# A helical minibinder against a Metallosphaera DUF3211 protein

A loop methionine, directly beside an arginine, marks this site on the DUF3211 domain-containing protein from Metallosphaera. Every structure and outcome described here is a computational prediction, and none has been tested in the laboratory.

Target sequence: MEITRSIKLDHEWEAVSTILSDPEFVIPRLFPPVKSITVNGSSFRGSGKYAMRDFEISGTVFKGTEIRYVFQVKSGGIGTGRLTFAPRDDELILKFEYEGVFKRVFSLTARDRWIGGFLEKLNEEIRLERIRRKI

Starting binder: MSKEEVREQIFDYILAVFAAVDRRAPLEELRKLLNMIKEFYKKYYDEMTEKEQELAVLLAIILILAGIKMEKNPDLDVDPYLDKVKEILKELQ

A model of the two together, with the target as the first chain:
């Protein structure tokens, strides 16, 4: 499945891309059931509980002209996903792609609850994070 | 448990049932989930709207049908019942 959404950014791309390339910022905010996350270089591993099941998520972030996450989810099976943040003028384009186990579950939650909730709060969360990081 | 918390818990059960169907969970897991939903329904019936009560019953039916599909009839189609769950969710907004 594939979801594309966009919002107007209140922040310059330099600051946005620095923050969005950090899995500790992005992954728990986009996927609230992720309760722990560990980052090693460009790689990350997380875990949590959702729908009464333990799951693990792991992947890699690539920073370039776009920010790209490639990840897998494990919970009795394997799913693979891609998450892209791309600038367009004063907008952020978010693209989310997912296939494999739990695809039907994500069809219920990803567009509105996860991506919608993440984007709704993003400008304010970036403002606070820039203050915390002095950037 | 507040009415808002009951609604969120029902949504979590919907996700758990859809995930169990997708990964073809073993019968023991289907039975566990069915029992959890039945106990939740019994405990919080009065906190549920009619649509939420209907969702809980429908999830129980889906779990029973998923078990029959696994044991007896692999051609059994549970998708119409999953589609009915999605329809009711749209009504709840």
């Amino acid at each position: 499945m594939e979801i594309t959404r966009s919002i107007k950014l209140d922040h310059e791309w330099e600051a946005v891309s620095t923050i969005l390339s950090d899995p500790e910022f992005v992954i728990p905010r986009l996927f609230p059931p992720v309760k722990s996350i560990t980052v090693n270089g460009s790689s990350f591993r997380g875990s949590g509980k959702y729908a009464m099941r333990d799951f693990e998520i792991s992947g890699t972030v690539f920073k370039g002209t776009e920010i790209r996450y490639v990840f897998q989810v494990k919970s009795g099976g394997i799913g693979t996903g891609r998450l892209t943040f791309a600038p367009r003028d004063d907008e952020l384009i978010l693209k989310f792609e997912y296939e494999g186990v739990f695809k039907r579950v994500f069809s219920l939650t990803a567009r509105d609850r996860w991506i919608g909730g993440f984007l709704e709060k993003l400008n304010e969360e970036i403002r606070l994070e820039r203050i915390r990081r002095k950037i | 448990m507040s009415k808002e918390e009951v609604r969120e818990q029902i949504f979590d059960y919907i996700l758990a049932v859809f995930a169990a169907v997708d990964r073809r969970a073993p019968l023991e897991e289907l039975r566990k989930l069915l029992n959890m939903i039945k106990e939740f329904y019994k405990k919080y019936y009065d906190e549920m709207t009619e649509k939420e009560q209907e969702l809980a019953v429908l999830l129980a039916i889906i779990l029973i049908l998923a078990g029959i599909k696994m044991e007896k009839n692999p051609d059994l189609d549970v998708d119409p019942y999953l589609d009915k769950v999605k329809e009711i969710l749209k009504e709840l907004q």

On the target, Ala51 and Met52 form a loop between the strand residues Tyr50 and Arg53. Phe102 lies in another loop, followed by a helical surface of Arg104, Val105, Leu108, Thr109 and Arg113. The binder meets the site mainly through helix 1, with help from helices 2 and 4. Each round mutates the reference, the best design so far, and is judged against it.

## The rim near target Arg104 and Asp112

Round 1 changes aspartate 83 to glutamate and lysine 86 to glutamate, both in helix 4, giving a better predicted binder that becomes the reference. Position 83 has no steady target contact before or after. Lys86 rests against target Leu108, whereas Glu86 forms a salt bridge with target Arg104. Meanwhile, binder Asp22 loses its bridge to that arginine, and binder Ala16 leaves target Ala51. An acid plausibly suits this positive neighbourhood, but neither mutation is tested alone.

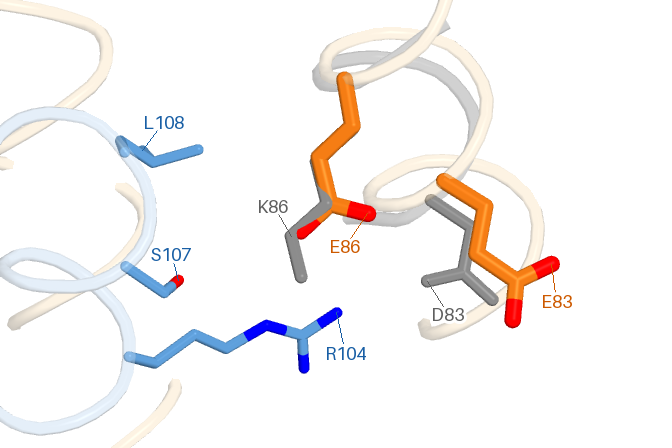
Lysine 86 to glutamate and aspartate 83 to glutamate, with old side chains in gray, new ones in orange, and target Arg104, Ser107 and Leu108 in blue. Throughout, dashed lines are the polar contacts of just the one model drawn; only those that persist from model to model count as bonds in the text.

Round 2 pairs two loop mutations, arginine 24 to lysine and glutamine 93 to glutamate. Predicted binding is about the same, so the reference stands. Neither residue at 24 holds a target contact. Gln93 only grazes target Asp112, and Glu93 puts a like charge near it, with no evident net cost to the pair.

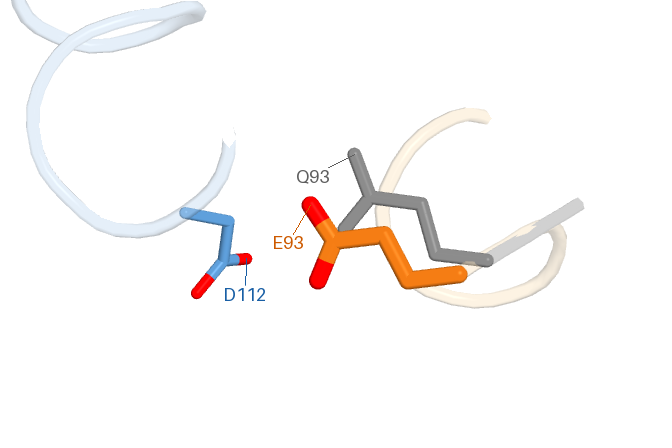
Glutamine 93 to glutamate beside target Asp112.

## Helix 1 along the methionine loop

In round 3, aspartate 12 to glutamate in helix 1 makes a better predicted binder and is carried forward. Glutamate keeps the charge and reaches one carbon further, but both acids only brush target Met52, so the contacts do not explain the gain.

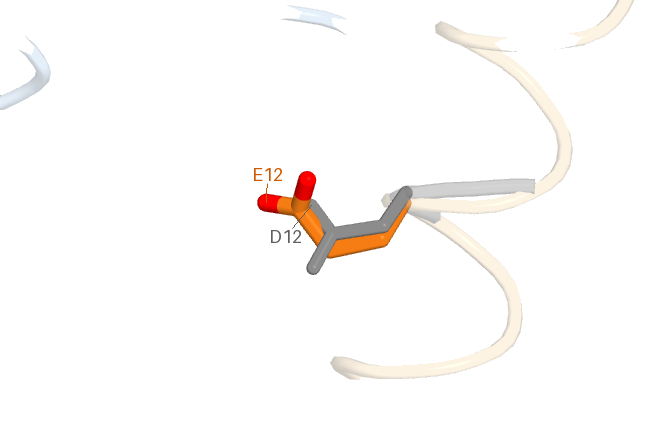
Aspartate 12 to glutamate, with no target residue near enough to draw.

Round 4 takes alanine 19 to aspartate, further along helix 1. The result is a far better predicted binder and the new reference. Ala19 touches target Phe102; Asp19 keeps that contact, reaches target Ala51 and forms a salt bridge with target Arg53. Elsewhere, binder Asp22 settles against target Arg104 while binder Asp79 loses its bridge to it. The likely source of the gain is a short acid placed where it can pair with Arg53.

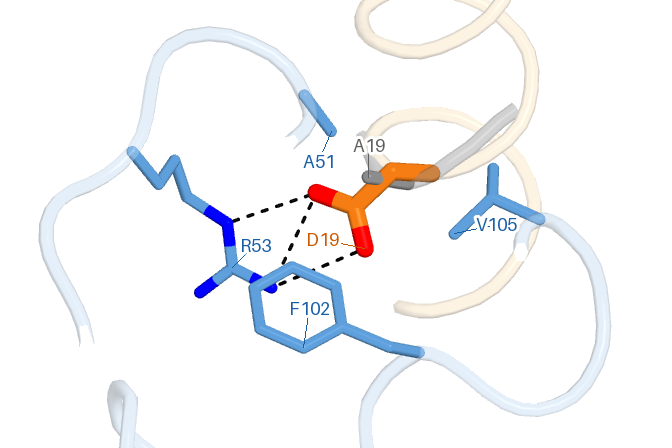
Alanine 19 to aspartate among target Ala51, Arg53, Phe102 and Val105.

## The helical surface around target Leu108 and Thr109

Round 5, phenylalanine 11 to glutamate in helix 1, yields a far poorer predicted binder. Phe11 lies against target Thr109 and Arg113. Glu11 bridges to Arg113 instead, while binder Glu8 loses its own bridge there and binder Glu86 gains contact with target Leu108. The design appears to give up aromatic packing merely to move a charge pair from one residue to another.

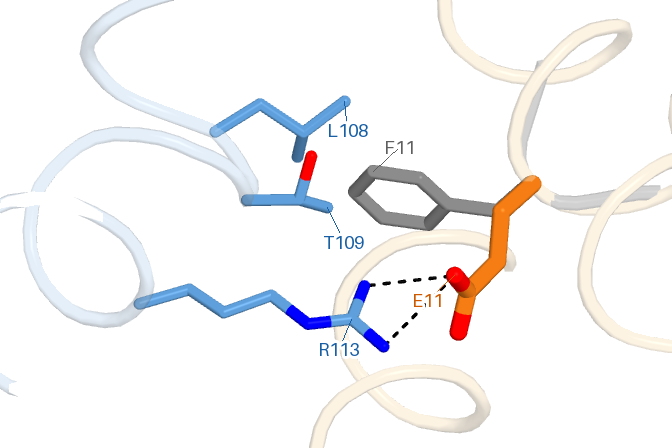
Phenylalanine 11 to glutamate facing target Leu108, Thr109 and Arg113.

Glutamate 8 to arginine and phenylalanine 18 to tyrosine, both in helix 1, make round 6 a far poorer predicted binder. Reversing the charge at 8 removes the salt bridge to target Arg113 and leaves no steady contact. Tyr18 keeps the phenylalanine's contact with target Leu108 but loses Arg104, and binder Asp19 picks up target Val105. Either the reversed charge or the added hydroxyl could be responsible, or both.

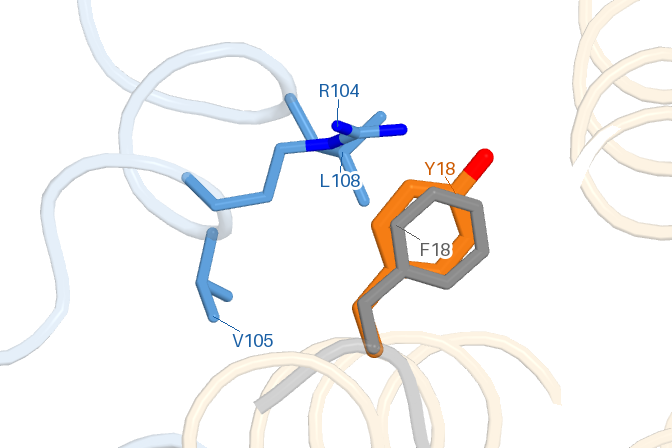
Phenylalanine 18 to tyrosine near target Arg104, Val105 and Leu108.

Round 7 shortens leucine 15 to valine, and the design is a poorer predicted binder. From the middle of helix 1, Leu15 spans target Tyr50, Ala51, Val105, Leu108 and Thr109. Valine no longer reaches Ala51 or Thr109. Binder Glu12 moves against Tyr50 and Ala51 and hydrogen-bonds to the Ala51 backbone, but binder Ala16 loses target Met52, and binder Asp19 loses target Ala51 and Phe102. The smaller side chain probably underfills this largely nonpolar patch.

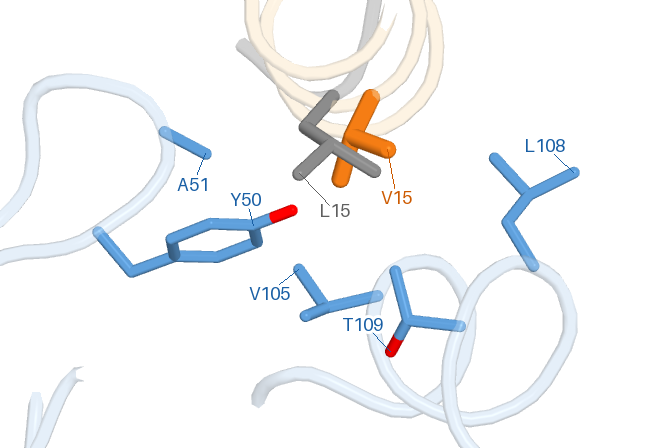
Leucine 15 to valine amid target Tyr50, Ala51, Val105, Leu108 and Thr109.

With glutamate 86 to tyrosine in helix 4, round 8 produces a poorer predicted binder. In the current reference, Glu86 no longer shows its salt bridge and only skims target Leu108. Tyrosine sits fully against that leucine, yet the extra contact does not pay, perhaps because negative charge is more useful near this arginine-bearing surface.

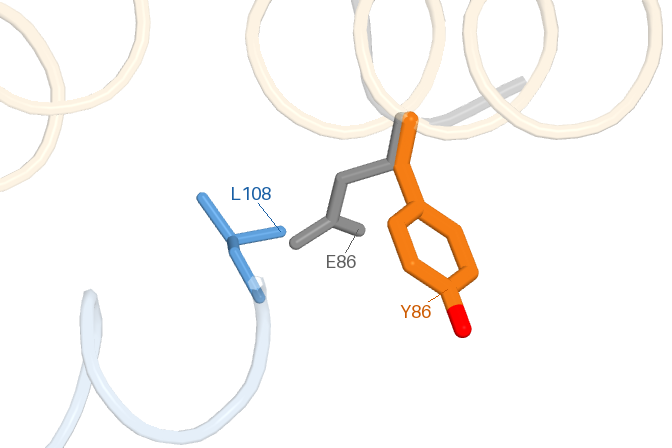
Glutamate 86 to tyrosine next to target Leu108.

Round 9 combines leucine 15 to glycine with methionine 36 to serine in helix 2, for a far poorer predicted binder. Gly15 retains only faint contact with target Ala51, Val105 and Thr109, and Ser36 loses the methionine's hold on target Met52. Neighbours adjust: binder Ile14 reaches Thr109, Glu12 bonds to the Ala51 backbone, Asp19 leaves Ala51, and Asp22 trades packing for a salt bridge with target Arg104. Lost nonpolar surface and glycine's weak helix preference are plausible causes, though the mutations' shares cannot be separated.

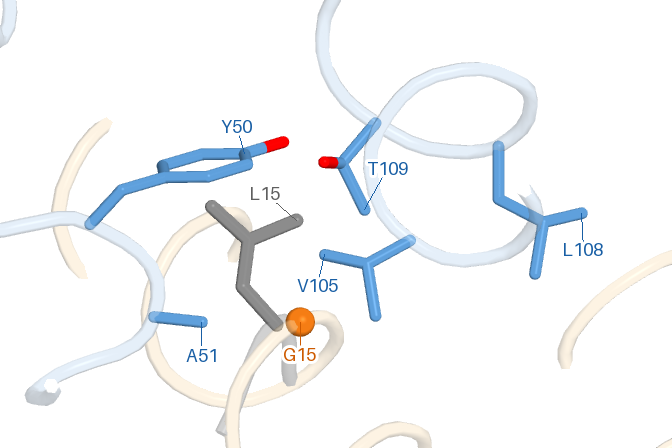
Leucine 15 to glycine opposite target Tyr50, Ala51, Val105, Leu108 and Thr109.

Phenylalanine 11 to glutamine, in round 10, gives a far poorer predicted binder. A hydrogen bond to target Arg113 replaces the ring's contacts with Thr109 and Arg113, and binder Glu8 again loses its bridge. Since glutamine is neutral, charge alone is unlikely to explain round 5.

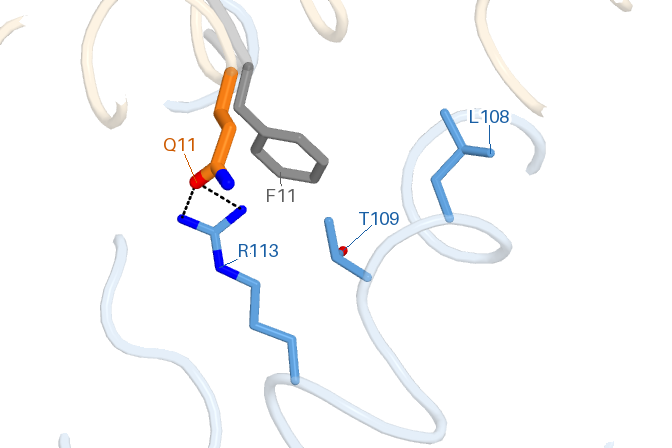
Phenylalanine 11 to glutamine with target Leu108, Thr109 and Arg113.

Round 11 tries phenylalanine 11 to leucine, which is a poorer predicted binder, though by less than the polar replacements. Leucine stays against target Arg113 but misses Thr109. The series suggests that nonpolar character helps here and that a broad ring serves best.

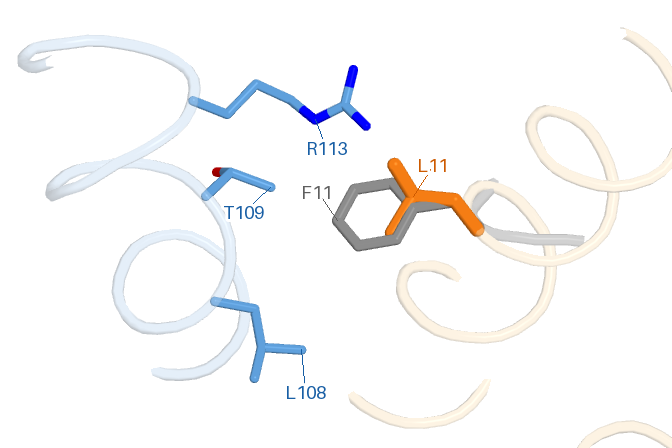
Phenylalanine 11 to leucine alongside target Leu108, Thr109 and Arg113.

In round 12, leucine 15 to phenylalanine leaves a far poorer predicted binder. The ring keeps leucine's partners except target Ala51, but its neighbours are disturbed: binder Phe11, Tyr13 and Asp19 lose target Thr109, Met52 and Ala51, respectively. New contacts from binder Glu12 to Tyr50, Ala16 to Ala51 and Asp22 to Arg104 do not compensate. Taken with valine, this suggests a space fitted closely to leucine.

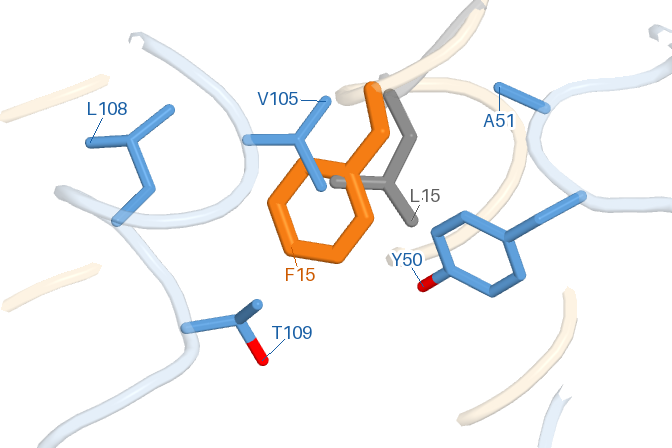
Leucine 15 to phenylalanine among target Tyr50, Ala51, Val105, Leu108 and Thr109.

Round 13 enlarges isoleucine 14 to phenylalanine in helix 1 and returns a poorer predicted binder. Isoleucine hardly reaches target Leu108, while the ring leans on it. Binder Ala16 gains target Ala51, binder Phe18 gains target Val105, and binder Asp19 shifts its packing from target Phe102 to Arg53. These contacts offer no clear reason for the decline.

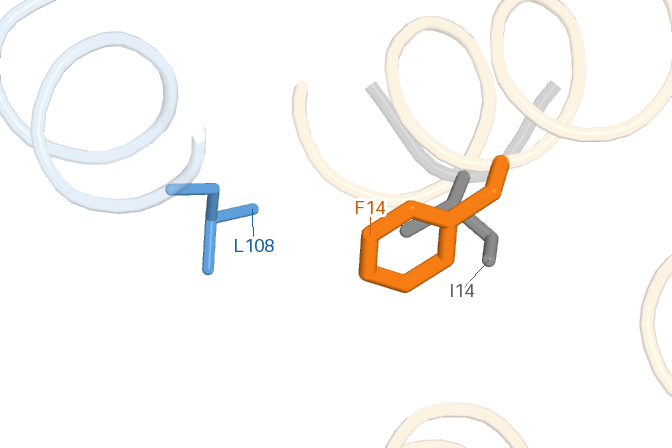
Isoleucine 14 to phenylalanine beside target Leu108.

Leucine 82 to methionine in helix 4, round 14, makes a comparable predicted binder and is not kept. Leucine has no steady target contact; the longer, flexible methionine reaches target Arg104, to no apparent benefit.

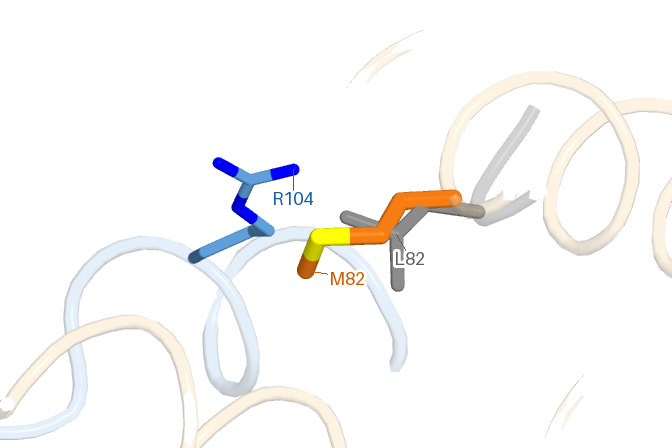
Leucine 82 to methionine near target Arg104.

## Charged positions around target Met52 and Arg53

Round 15 changes glutamate 8 to tyrosine and arginine 23 to aspartate, toward opposite ends of helix 1. This is a far poorer predicted binder. In the reference, Glu8 bridges to target Arg113, and Arg23 lies against target Arg53 despite their like charges. An acid at 23 looks complementary, but the variant cannot be placed reliably on the target, so its contacts are unknown and neither mutation can be singled out.

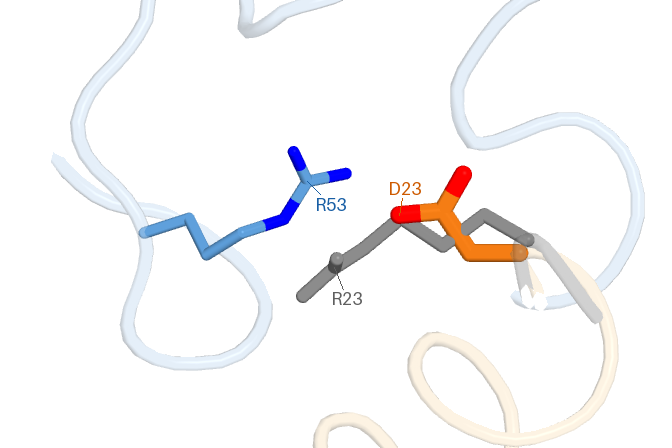
Arginine 23 to aspartate near target Arg53, with the variant laid onto the reference pose.

Round 16 turns glutamate 12 to lysine, giving a poorer predicted binder. Glu12 lightly touches target Ala51 and Met52, and Lys12 only Met52. Such marginal contacts explain little, although added positive charge may be unwelcome at an arginine-rich site.

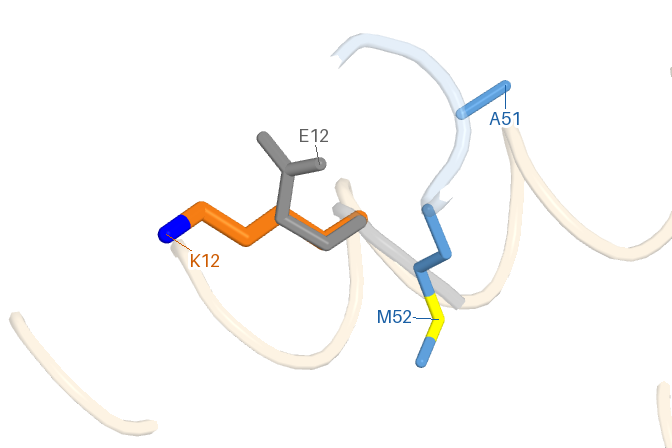
Glutamate 12 to lysine by target Ala51 and Met52.

In round 17, arginine 23 to phenylalanine on its own makes a far poorer predicted binder. Arg23's contact with target Arg53 gives way to a complex too uncertain to interpret. Arginines can stack their flat charged groups, and Arg23 may also balance nearby binder acids, but both explanations are conjecture.

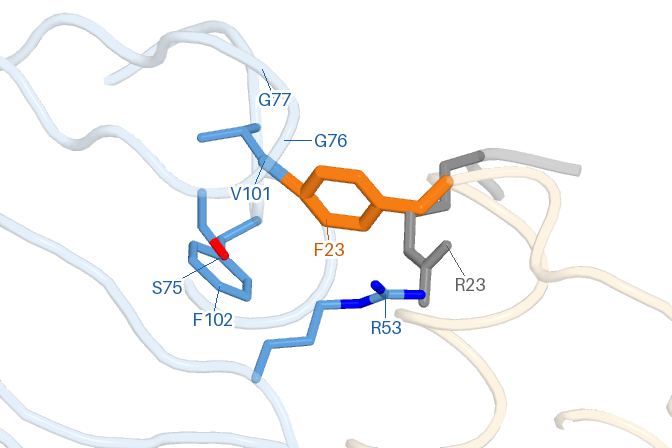
Arginine 23 to phenylalanine, with target residues including Arg53, Val101 and Phe102.

## The whole interface

The best design is the reference set in round 4, a far better predicted binder than the start, with a confidently modelled interface. It carries aspartate 12 to glutamate, alanine 19 to aspartate, aspartate 83 to glutamate and lysine 86 to glutamate.

Final binder: MSKEEVREQIFEYILAVFDAVDRRAPLEELRKLLNMIKEFYKKYYDEMTEKEQELAVLLAIILILAGIKMEKNPDLDVDPYLEKVEEILKELQ

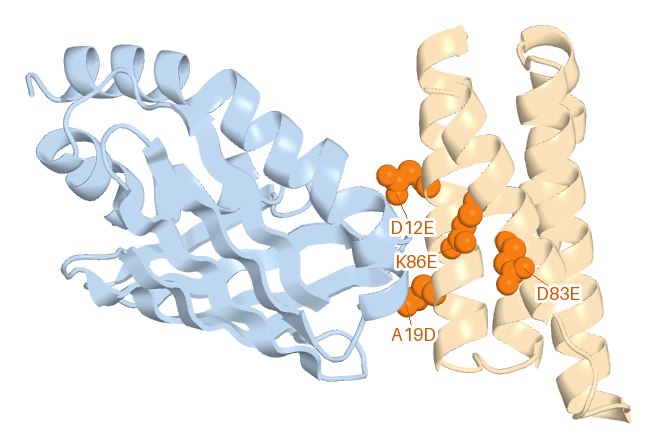
The final complex, with the target in pale blue, the binder in pale orange and the mutated side chains as orange spheres.

The predictions favor a nonpolar centre on helix 1: leucine at 15, spanning the target from Tyr50 and Ala51 to the helical surface, and phenylalanine at 11, against target Thr109 and Arg113. Around that centre they favor aspartate at 19, paired with target Arg53, along with glutamate at 12 and the jointly tested glutamates at 83 and 86. They also favor keeping binder Arg23, despite its apparent charge clash.

Binder Glu8 bridges to target Arg113, Phe18 covers target Arg104 and Leu108, Asp22 rests on Arg104, and Tyr13, Ala16 and Met36 gather around target Met52, though none of these is tested alone. The predictions argue against polar residues at 11, smaller or bulkier side chains at 15, lysine at 12, and aromatic rings at 14 or 86, even where they add contact.